# Designing a minibinder for an Oricola DUF488 protein

The target is a DUF488 family protein from Oricola, or possibly one domain of it.

Target sequence: MGKEVTARIRTKRAYRAARVSDGRRILVDRIWPRGMTQDRLRIAEWAKEIAPSDELRRWFGHDPAKWDRFRASYFRELDGMPDEISRILGLLDEGPITLVYGAKNEMHNNAVALAEYLEEKMREQETAAGRSGHPSCFLRPWEAAPQASSGTDAHGRAFGRARHNR

Starting binder: QFSVDPNSFDGVLARYRYYKRNGILPPNPEEQLEEFKERMMKIAKESYDEYSDDTVIDDLENMIEFLEDNEEDPEDIEFFKSLLEYAKQ

Predicted structure:
């Protein structure tokens, strides 16, 4: 059942039929899928820049035994592109997105890794927004109360910080 | 269009589409359709190298899957299945 569940970020092979339910379709490969025309792909954009580097792609060669190392290396590349990541996440304001890819292995490919990365960044964004945008300081007049349980931490920091990502 | 190398996988597909659309498949009257298929497969196969991620077999299987999933022209599907059989030899 792949990534077709109600997720806001989905993946789909370029060689599967496009559906309206795919939302905004974004090709995330560096190489255009062979045999496919623009009208068959039905993509809104080719985000070539977000794809793994040529060196990483060639090293991986779609070899499942290399998946963990590929994923880690690709995440390091994506860490170097924060503006592009933020741009893609912003597209979710307009509805779900589907990351389109050519690889045959539907479980271990760049689009799956990218989806995982984007979902983690989205969780970090939601946690940061909740923490920084929370009106706690004006909702907590008792904050001036002596509170040993602060965080102090040693710290009984009451929630510590709810962190999605570490 | 612009980056389509006539001696590549996509070039072979473009030739097939052109010849079929214009009623000249195979394009050379002295060539049988089976000879044309074999020649096209050889051309496409030679465009792959040791650094290619996918094989010509992979790409043919991908195209057949797409055409079937979209219920495209059965003649096209059968042509690509024939090419796949040549590629597996």
């Amino acid at each position: 059942m792949g990534k077709e569940v109600t997720a806001r970020i989905r993946t789909k092979r370029a060689y599967r039929a496009a559906r309206v339910s795919d939302g905004r379709r974004i090709l995330v490969d560096r190489i255009w899928p062979r045999g496919m025309t623009q009208d068959r792909l039905r993509i809104a954009e080719w985000a070539k820049e977000i794809a793994p580097s040529d060196e990483l792609r060639r090293w991986f060669g779609h070899d499942p035994a290399k998946w963990d190392r590929f994923r880690a290396s690709y995440f390091r590349e994506l860490d170097g592109m924060p503006d592009e990541i933020s741009r893609i996440l912003g597209l979710l304001d307009e509805g779900p997105i589907t990351l389109v890819y050519g690889a045959k292995n539907e479980m271990h490919n760049n689009a799956v890794a990218l989806a995982e990365y984007l979902e983690e960044k989205m969780r970090e964004q939601e946690t940061a927004a909740g923490r920084s945008g929370h009106p706690s300081c004006f909702l907590r007049p008792w904050e001036a109360a002596p509170q040993a349980s602060s965080g102090t931490d040693a710290h009984g920091r009451a929630f510590g910080r709810a962190r999605h990502n570490r | 269009q612009f980056s389509v190398d006539p001696n590549s996988f996509d070039g072979v597909l473009a030739r097939y589409r052109y010849y079929k659309r214009n009623g000249i498949l195979p394009p050379n009257p002295e060539e049988q359709l089976e000879e044309f298929k074999e020649r096209m497969m050889k051309i496409a196969k030679e465009s792959y190298d040791e650094y290619s991620d996918d094989t010509v077999i992979d790409d043919l299987e991908n195209m057949i899957e797409f055409l079937e999933d979209n219920e495209e022209d059965p003649e096209d599907i059968e042509f690509f299945k024939s090419l796949l059989e040549y590629a597996k030899q």

All structures and binding effects described here come from computation rather than measurement.

## Design 1

Q: In the starting binder, our first reference, loop residue Ser52 grazes target Arg34. What does threonine in place of Ser52 do?

A: Predicted affinity is much higher, and this becomes the reference. Thr52 has no lasting target contact, but the binder shifts. Its Phe9 now lies against target Tyr15 and forms a backbone hydrogen bond with target Gly35, while its Asp10 trades a Gly35 hydrogen bond for a salt bridge to target Arg40. Binder Phe9 and Tyr48 leave Arg34. The benefit probably comes from this repositioning.

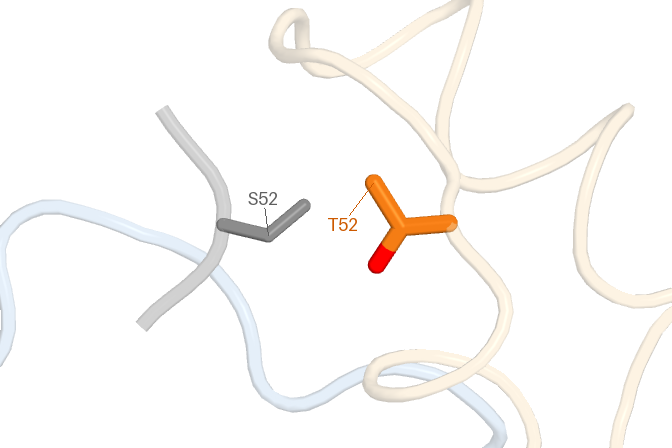
Threonine (orange) in place of Ser52 (gray), with the old binder laid onto the new pose; target residues, otherwise blue, are too distant to appear. These views use one predicted model apiece and draw its polar contacts as dashes; the text follows the consensus of the predictions, so the two can differ.

## Design 2

Q: Binder Ser8, in a loop, brushes target Gly35 and Thr37. Binder Glu65, on helix 3, forms salt bridges with target Arg13 and Arg16 and rests against Tyr15 and Arg16. What follows from aspartate in place of each?

A: The modelled interaction gets weaker, so the reference stays. Asp8 settles against Gly35 and Thr37, but Asp65 keeps only the Arg13 bridge. The shorter acid probably cannot span the arginines, although the substitutions are not tested separately.

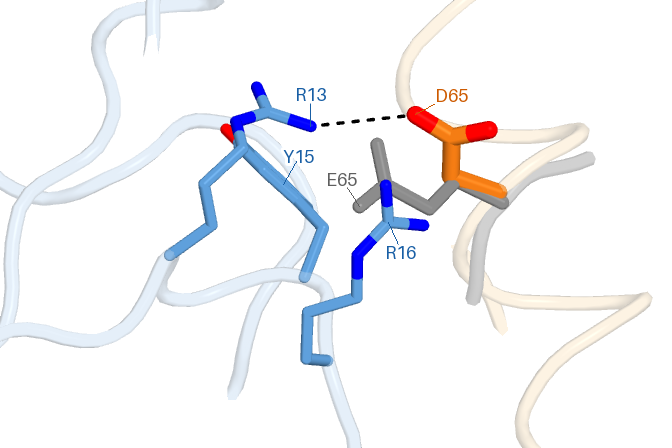
Aspartate in place of Glu65, with target Arg13, Tyr15 and Arg16.

## Design 3

Q: Neither binder Met41, on helix 2, nor loop residue Glu46 steadily touches the target. How do arginine in place of Met41 and leucine in place of Glu46 fare?

A: The pair is computed to be favorable and joins the reference. Neither new residue engages the target, so contacts do not explain the gain.

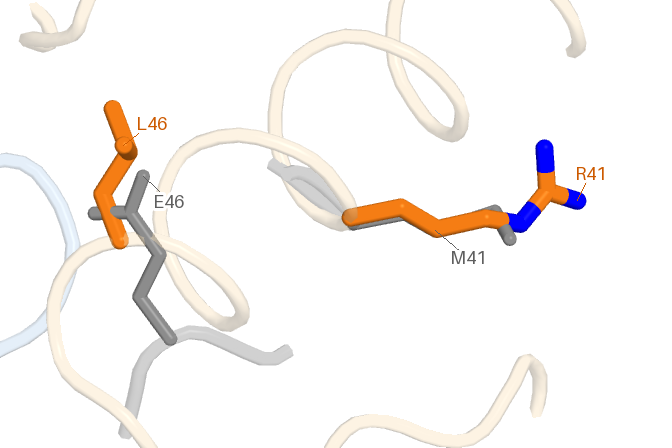
Leucine in place of Glu46 and arginine in place of Met41, with no target residue nearby.

## Design 4

Q: On binder helix 3, Asp59 pairs with target Arg34 and Glu61 with target Lys104, while Asp69 touches target Arg16 and hydrogen-bonds to the Ala17 backbone. What about asparagine in place of Asp59, arginine in place of Glu61 and glutamate in place of Asp69?

A: The predicted effect is strongly negative, and all are discarded. Asn59 only grazes Arg34, and Arg61 brings positive charge near Lys104. The binder shifts, separating its Met40 from Arg34 and its Asp58 from Lys104. Since Glu69 keeps the old contacts, the lost salt bridges are the likelier cause.

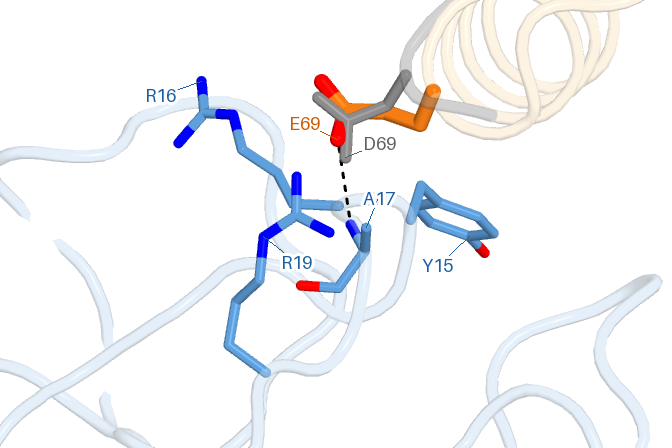
Glutamate in place of Asp69, with target Tyr15, Arg16, Ala17 and Arg19.

## Design 5

Q: Binder Met40, on helix 2, leans on target Arg34. Binder loop residue Asp49 pairs with that arginine and touches target Ile31, and binder Glu65 bridges target Arg13 and Arg16. What happens with aspartate in place of Met40 and glutamine in place of both Asp49 and Glu65?

A: Predicted affinity is lower, and the reference stands. Asp40 gains a salt bridge to Arg34, and binder Asp58 exchanges its backbone hydrogen bond to target Lys104 for a salt bridge. However, Gln49 and Gln65 offer hydrogen bonds, to Arg34 and Arg13 respectively, instead of charge pairs. Neutralizing these acids may outweigh the gains.

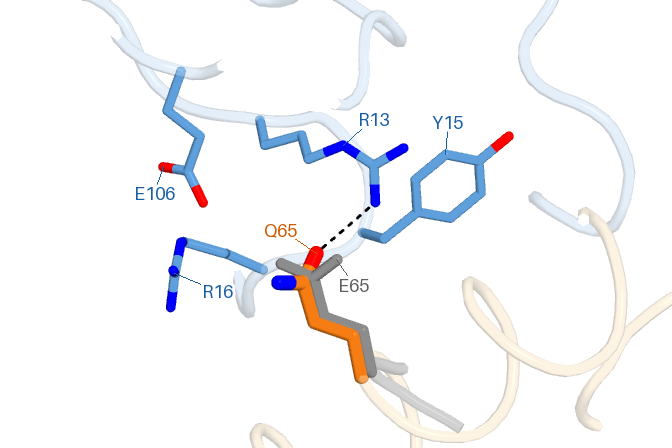
Glutamine in place of Glu65, with target Arg13, Tyr15, Arg16 and Glu106.

## Design 6

Q: On binder helix 1, Phe9 contacts target Tyr15 and Gly35, and Asp10 pairs with target Arg40. Binder Asp69 meets target Arg16 and Ala17. What comes of alanine in place of Phe9, serine in place of Asp10 and isoleucine in place of Asp69?

A: The combination is predicted to be very harmful and is dropped. No reliable bound arrangement emerges. Losing the ring, the charge pair or the hydrogen bond to Ala17 could each contribute.

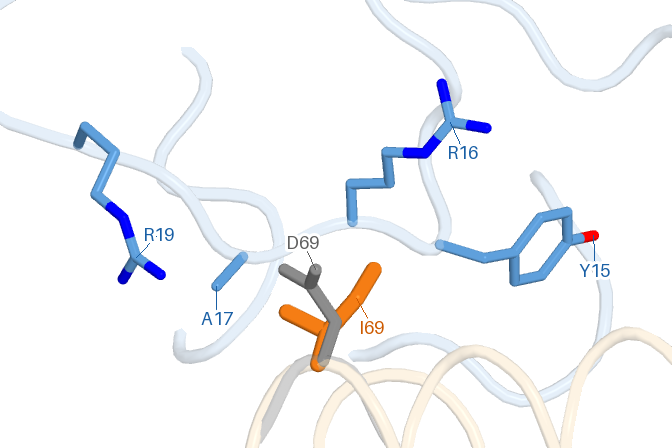
Isoleucine in place of Asp69, laid onto the earlier pose beside target Tyr15, Arg16, Ala17 and Arg19.

## Design 7

Q: Binder Asp69 rests on target Arg16 and hydrogen-bonds to the backbone of target Ala17. What does methionine in place of Asp69 do alone?

A: The modelled interaction gets much weaker, so Asp69 stays. Met69 still touches Arg16, but the hydrogen bond disappears, as does the packing of binder Glu65 against Arg16. The site appears to need a good hydrogen-bond acceptor, perhaps also a negative charge.

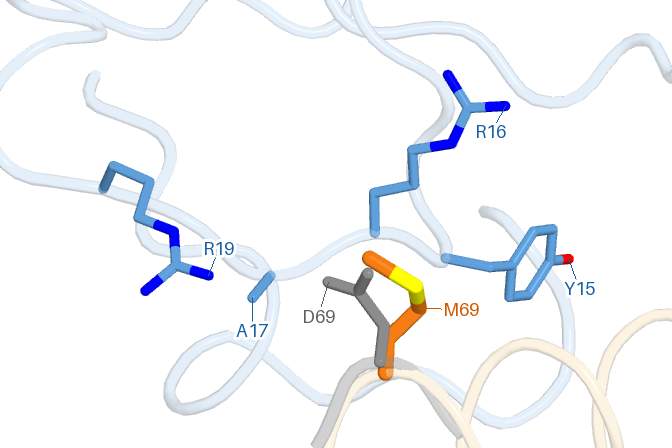
Methionine in place of Asp69, with target Tyr15, Arg16, Ala17 and Arg19.

## Design 8

Q: Binder Val4 sits in a loop without a persistent target contact. What is the effect of threonine in place of Val4?

A: It is predicted to be harmless but no real help, and the reference keeps valine. The similarly sized threonine also stays off the target, which probably explains the indifference.

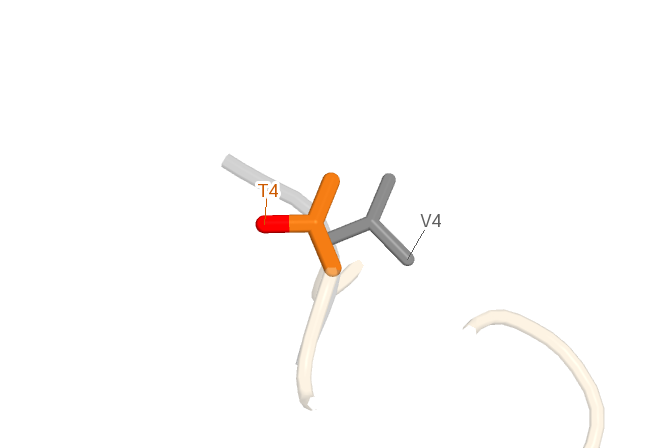
Threonine in place of Val4, with no target residue close enough to show.

## Design 9

Q: Binder Phe66, on helix 3, lies against target Met36 and Arg40. Binder Ile24 (loop) and Val56 (helix 3) have no stable target contacts. How do leucine in place of Ile24, phenylalanine in place of Val56 and methionine in place of Phe66 fare?

A: The predicted effect is positive, and all enter the reference. Leu24 and Phe56 remain off the interface. Met66 keeps the old packing and adds a backbone-to-backbone hydrogen bond with target Tyr15. Binder Phe9, Asp10 and Asp69 gain packing with target Arg34, Arg40 and Ala17 respectively, while binder Met40, Glu65 and Asn70 give up some contact. Flexible methionine may let the helix seat better, though this design does not isolate it.

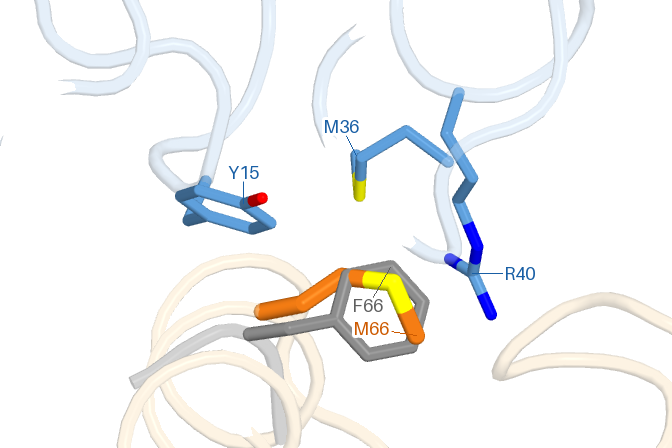
Methionine in place of Phe66, with target Tyr15, Met36 and Arg40.

## Design 10

Q: Binder Asn62, on helix 3, hydrogen-bonds to target Arg13 and Lys104 and touches Tyr15. Binder Glu34, on helix 2, has no regular target partner. What about lysine in place of Glu34 and aspartate in place of Asn62?

A: Predicted affinity is about the same, and neither is kept. Lys34 stays clear of the target, while Asp62 turns the hydrogen bonds into salt bridges. The cost of stripping water from a charge may offset the added attraction.

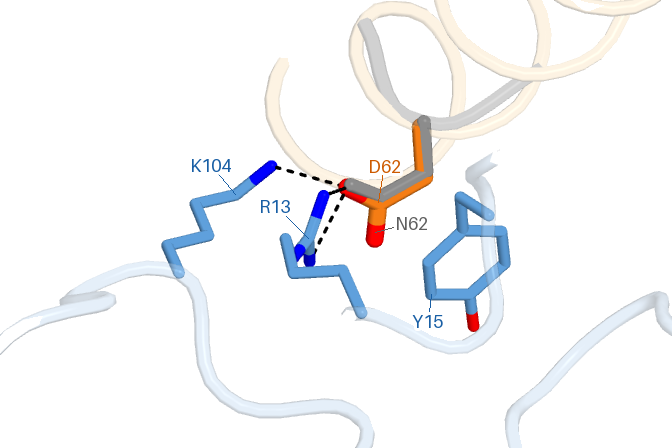
Aspartate in place of Asn62, with target Arg13, Tyr15 and Lys104.

## Design 11

Q: Binder Phe9 contacts target Tyr15, Arg34 and Gly35, and binder Met66 meets target Tyr15, Met36 and Arg40. Binder loop residue Glu72 pairs with Arg40. What follows from arginine in place of Phe9, tryptophan in place of Met66 and tyrosine in place of Glu72?

A: The set is computed to be highly unfavorable, leaving the reference unchanged. The binder cannot be placed with confidence. Plausibly, Arg9 is repelled by this basic surface, tryptophan crowds its site, and tyrosine cannot replace a charge pair.

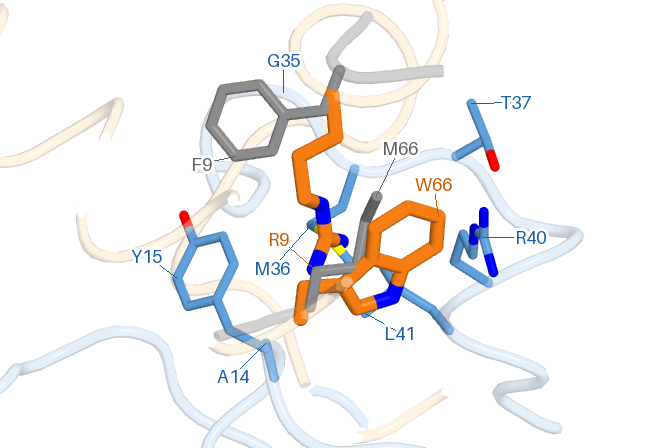
Arginine in place of Phe9 and tryptophan in place of Met66, laid onto the earlier pose near target Tyr15, Gly35, Met36 and Arg40.

## Design 12

Q: Binder Asn62 hydrogen-bonds to target Arg13 and Lys104, and the backbone of binder Met66 to target Tyr15. What happens with aspartate in place of Asn62 and phenylalanine in place of Met66?

A: The modelled interaction gets weaker, and the reference holds. Asp62 again forms salt bridges, but Phe66 lacks the Tyr15 hydrogen bond. Binder Asp10 loses packing against target Arg40, as do binder Asp69 and Asn70 against target Ala17. Because Asp62 looks neutral in design 10, phenylalanine is the likelier cause.

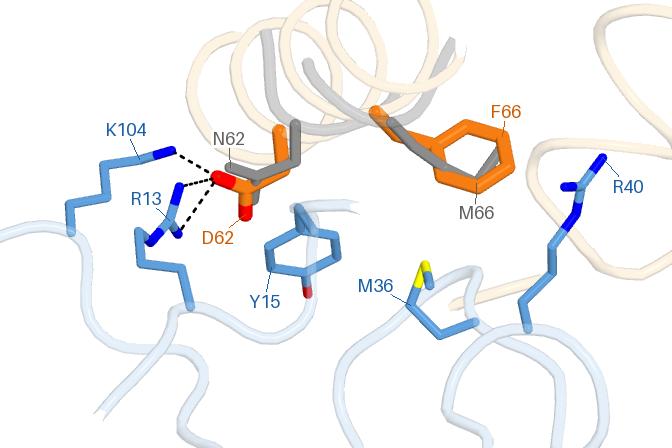
Aspartate in place of Asn62 and phenylalanine in place of Met66, with target Arg13, Tyr15, Met36, Arg40 and Lys104.

## Design 13

Q: Binder Asp59 and Glu61 pair with target Arg34 and Lys104 respectively, and binder Asn62 links target Arg13 and Lys104. What comes of glutamate in place of Asp59, isoleucine in place of Glu61 and serine in place of Asn62?

A: Predicted affinity is far lower, and none is adopted. Without a dependable model of the complex, the cause is uncertain. Isoleucine removes a charge, while longer glutamate and shorter serine may misplace their polar groups.

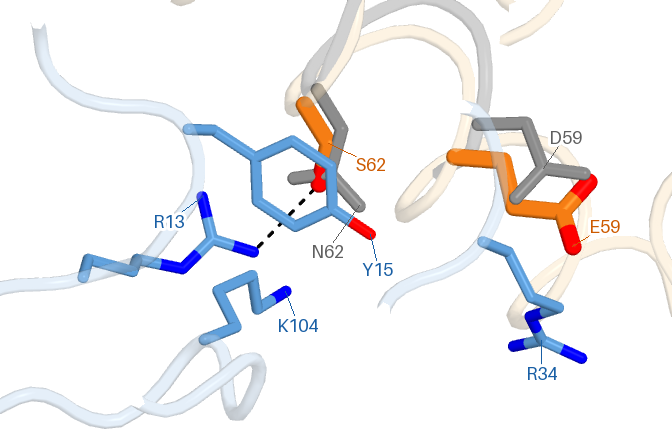
Serine in place of Asn62 and glutamate in place of Asp59, with target Arg13, Tyr15, Arg34 and Lys104.

## Design 14

Q: Binder Ser8 skims target Gly35 and Thr37. Binder Asp58, on helix 3, meets target Lys104 through packing and a backbone hydrogen bond. How do threonine in place of Ser8 and alanine in place of Asp58 fare?

A: The predicted effect is roughly neutral, so the reference remains. Thr8 nestles against Thr37, while Ala58 scarcely reaches Lys104. Either these contacts matter little or the changes cancel.

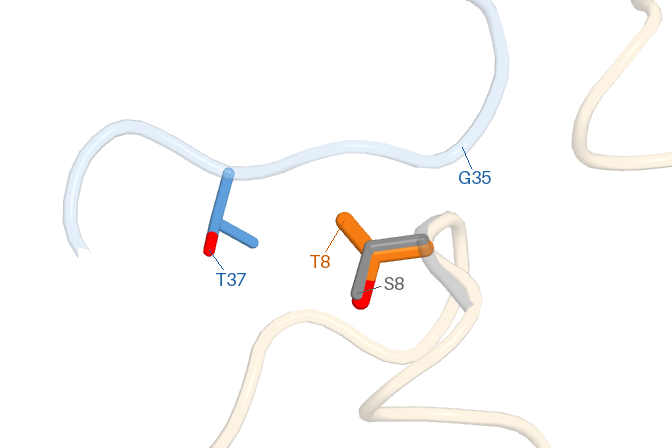
Threonine in place of Ser8, with target Gly35 and Thr37.

## Design 15

Q: Binder Asp59 forms a salt bridge with target Arg34, and binder Met66 contacts target Tyr15, Met36 and Arg40. What about tyrosine in place of Asp59 and phenylalanine in place of Met66?

A: The pair is predicted to be very harmful and is set aside. Tyr59 lies against target Arg34 and Gly35 without a salt bridge, and Phe66 again lacks the Tyr15 bond. The drop exceeds that in design 12, suggesting that aromatic packing cannot replace the acid at position 59.

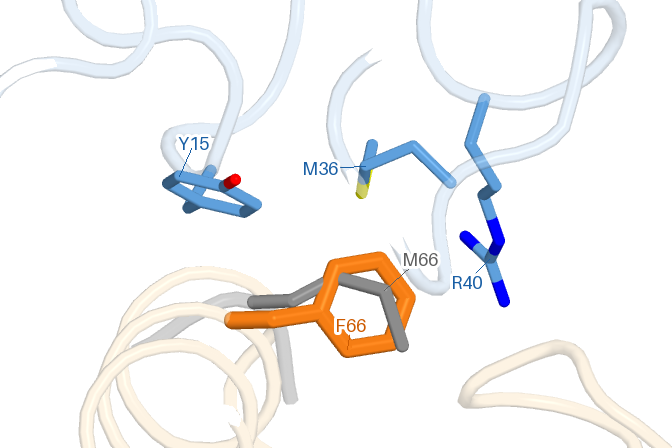
Phenylalanine in place of Met66, with target Tyr15, Met36 and Arg40.

## Design 16

Q: Binder loop residues Asn7 and Asn28 make no sustained target contact. What do isoleucine in place of Asn7 and serine in place of Asn28 do?

A: The modelled interaction is essentially unchanged, and neither is carried forward. Both positions stay off the interface, which probably accounts for the tolerance.

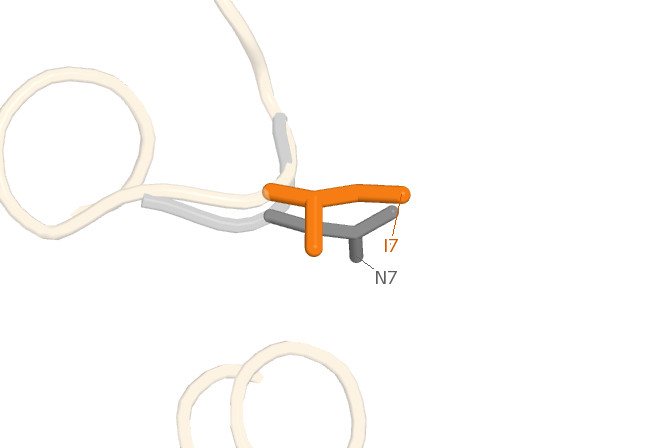
Isoleucine in place of Asn7, with no target residue in range.

## Design 17

Q: Binder Phe9 lies against target Tyr15, Arg34 and Gly35, and binder Ala44, on helix 2, also touches Arg34. What follows from methionine in place of Phe9 and leucine in place of Ala44?

A: The pair is computed to be unfavorable and is not kept. Met9 retains the Tyr15 and Gly35 contacts but loses Arg34, which Leu44 still touches. Binder Asp69 also loses packing against target Ala17. A flat ring may fit position 9 better, though leucine's bulk could contribute.

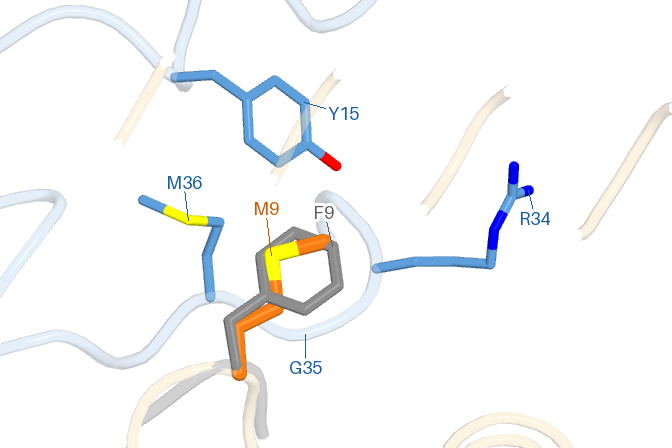
Methionine in place of Phe9, with target Tyr15, Arg34, Gly35 and Met36.

## What the predictions favor

The best binder is design 9, with much higher predicted affinity than the start. It carries Leu24, Arg41, Leu46, Thr52, Phe56 and Met66.

Final sequence: QFSVDPNSFDGVLARYRYYKRNGLLPPNPEEQLEEFKERMRKIAKLSYDEYTDDTFIDDLENMIEMLEDNEEDPEDIEFFKSLLEYAKQ

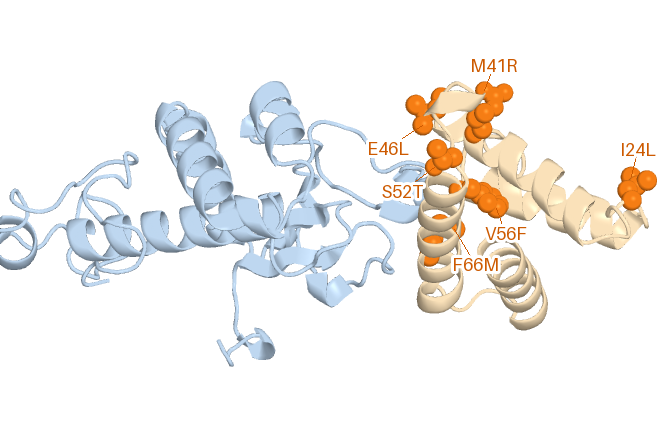
The final complex, with the target pale blue, the binder pale orange and side chains that differ from the start as orange spheres.

The predictions favor an acidic binder face, centered on helix 3, against the target's basic residues. Binder Asp59 pairs with target Arg34, Glu61 with target Lys104, Glu65 with target Arg13 and Arg16, and Asp10 and Glu72 with target Arg40. Binder Asp69, bonded to the target's Ala17 backbone, has the clearest individual support. Position 62 appears to accept asparagine or aspartate.

Around target Tyr15, Gly35 and Met36, the models prefer an aromatic ring at binder position 9 and flexible methionine at 66. They also favor Thr52 and the Arg41 and Leu46 pair, although none steadily touches the target.

They argue against a hydrophobic residue at binder position 69. On the less direct evidence of combined substitutions, they also discourage removing the acid at 59 or 61, shortening or neutralizing Glu65, placing positive charge at 9 or 61, and putting a bulky ring at 66.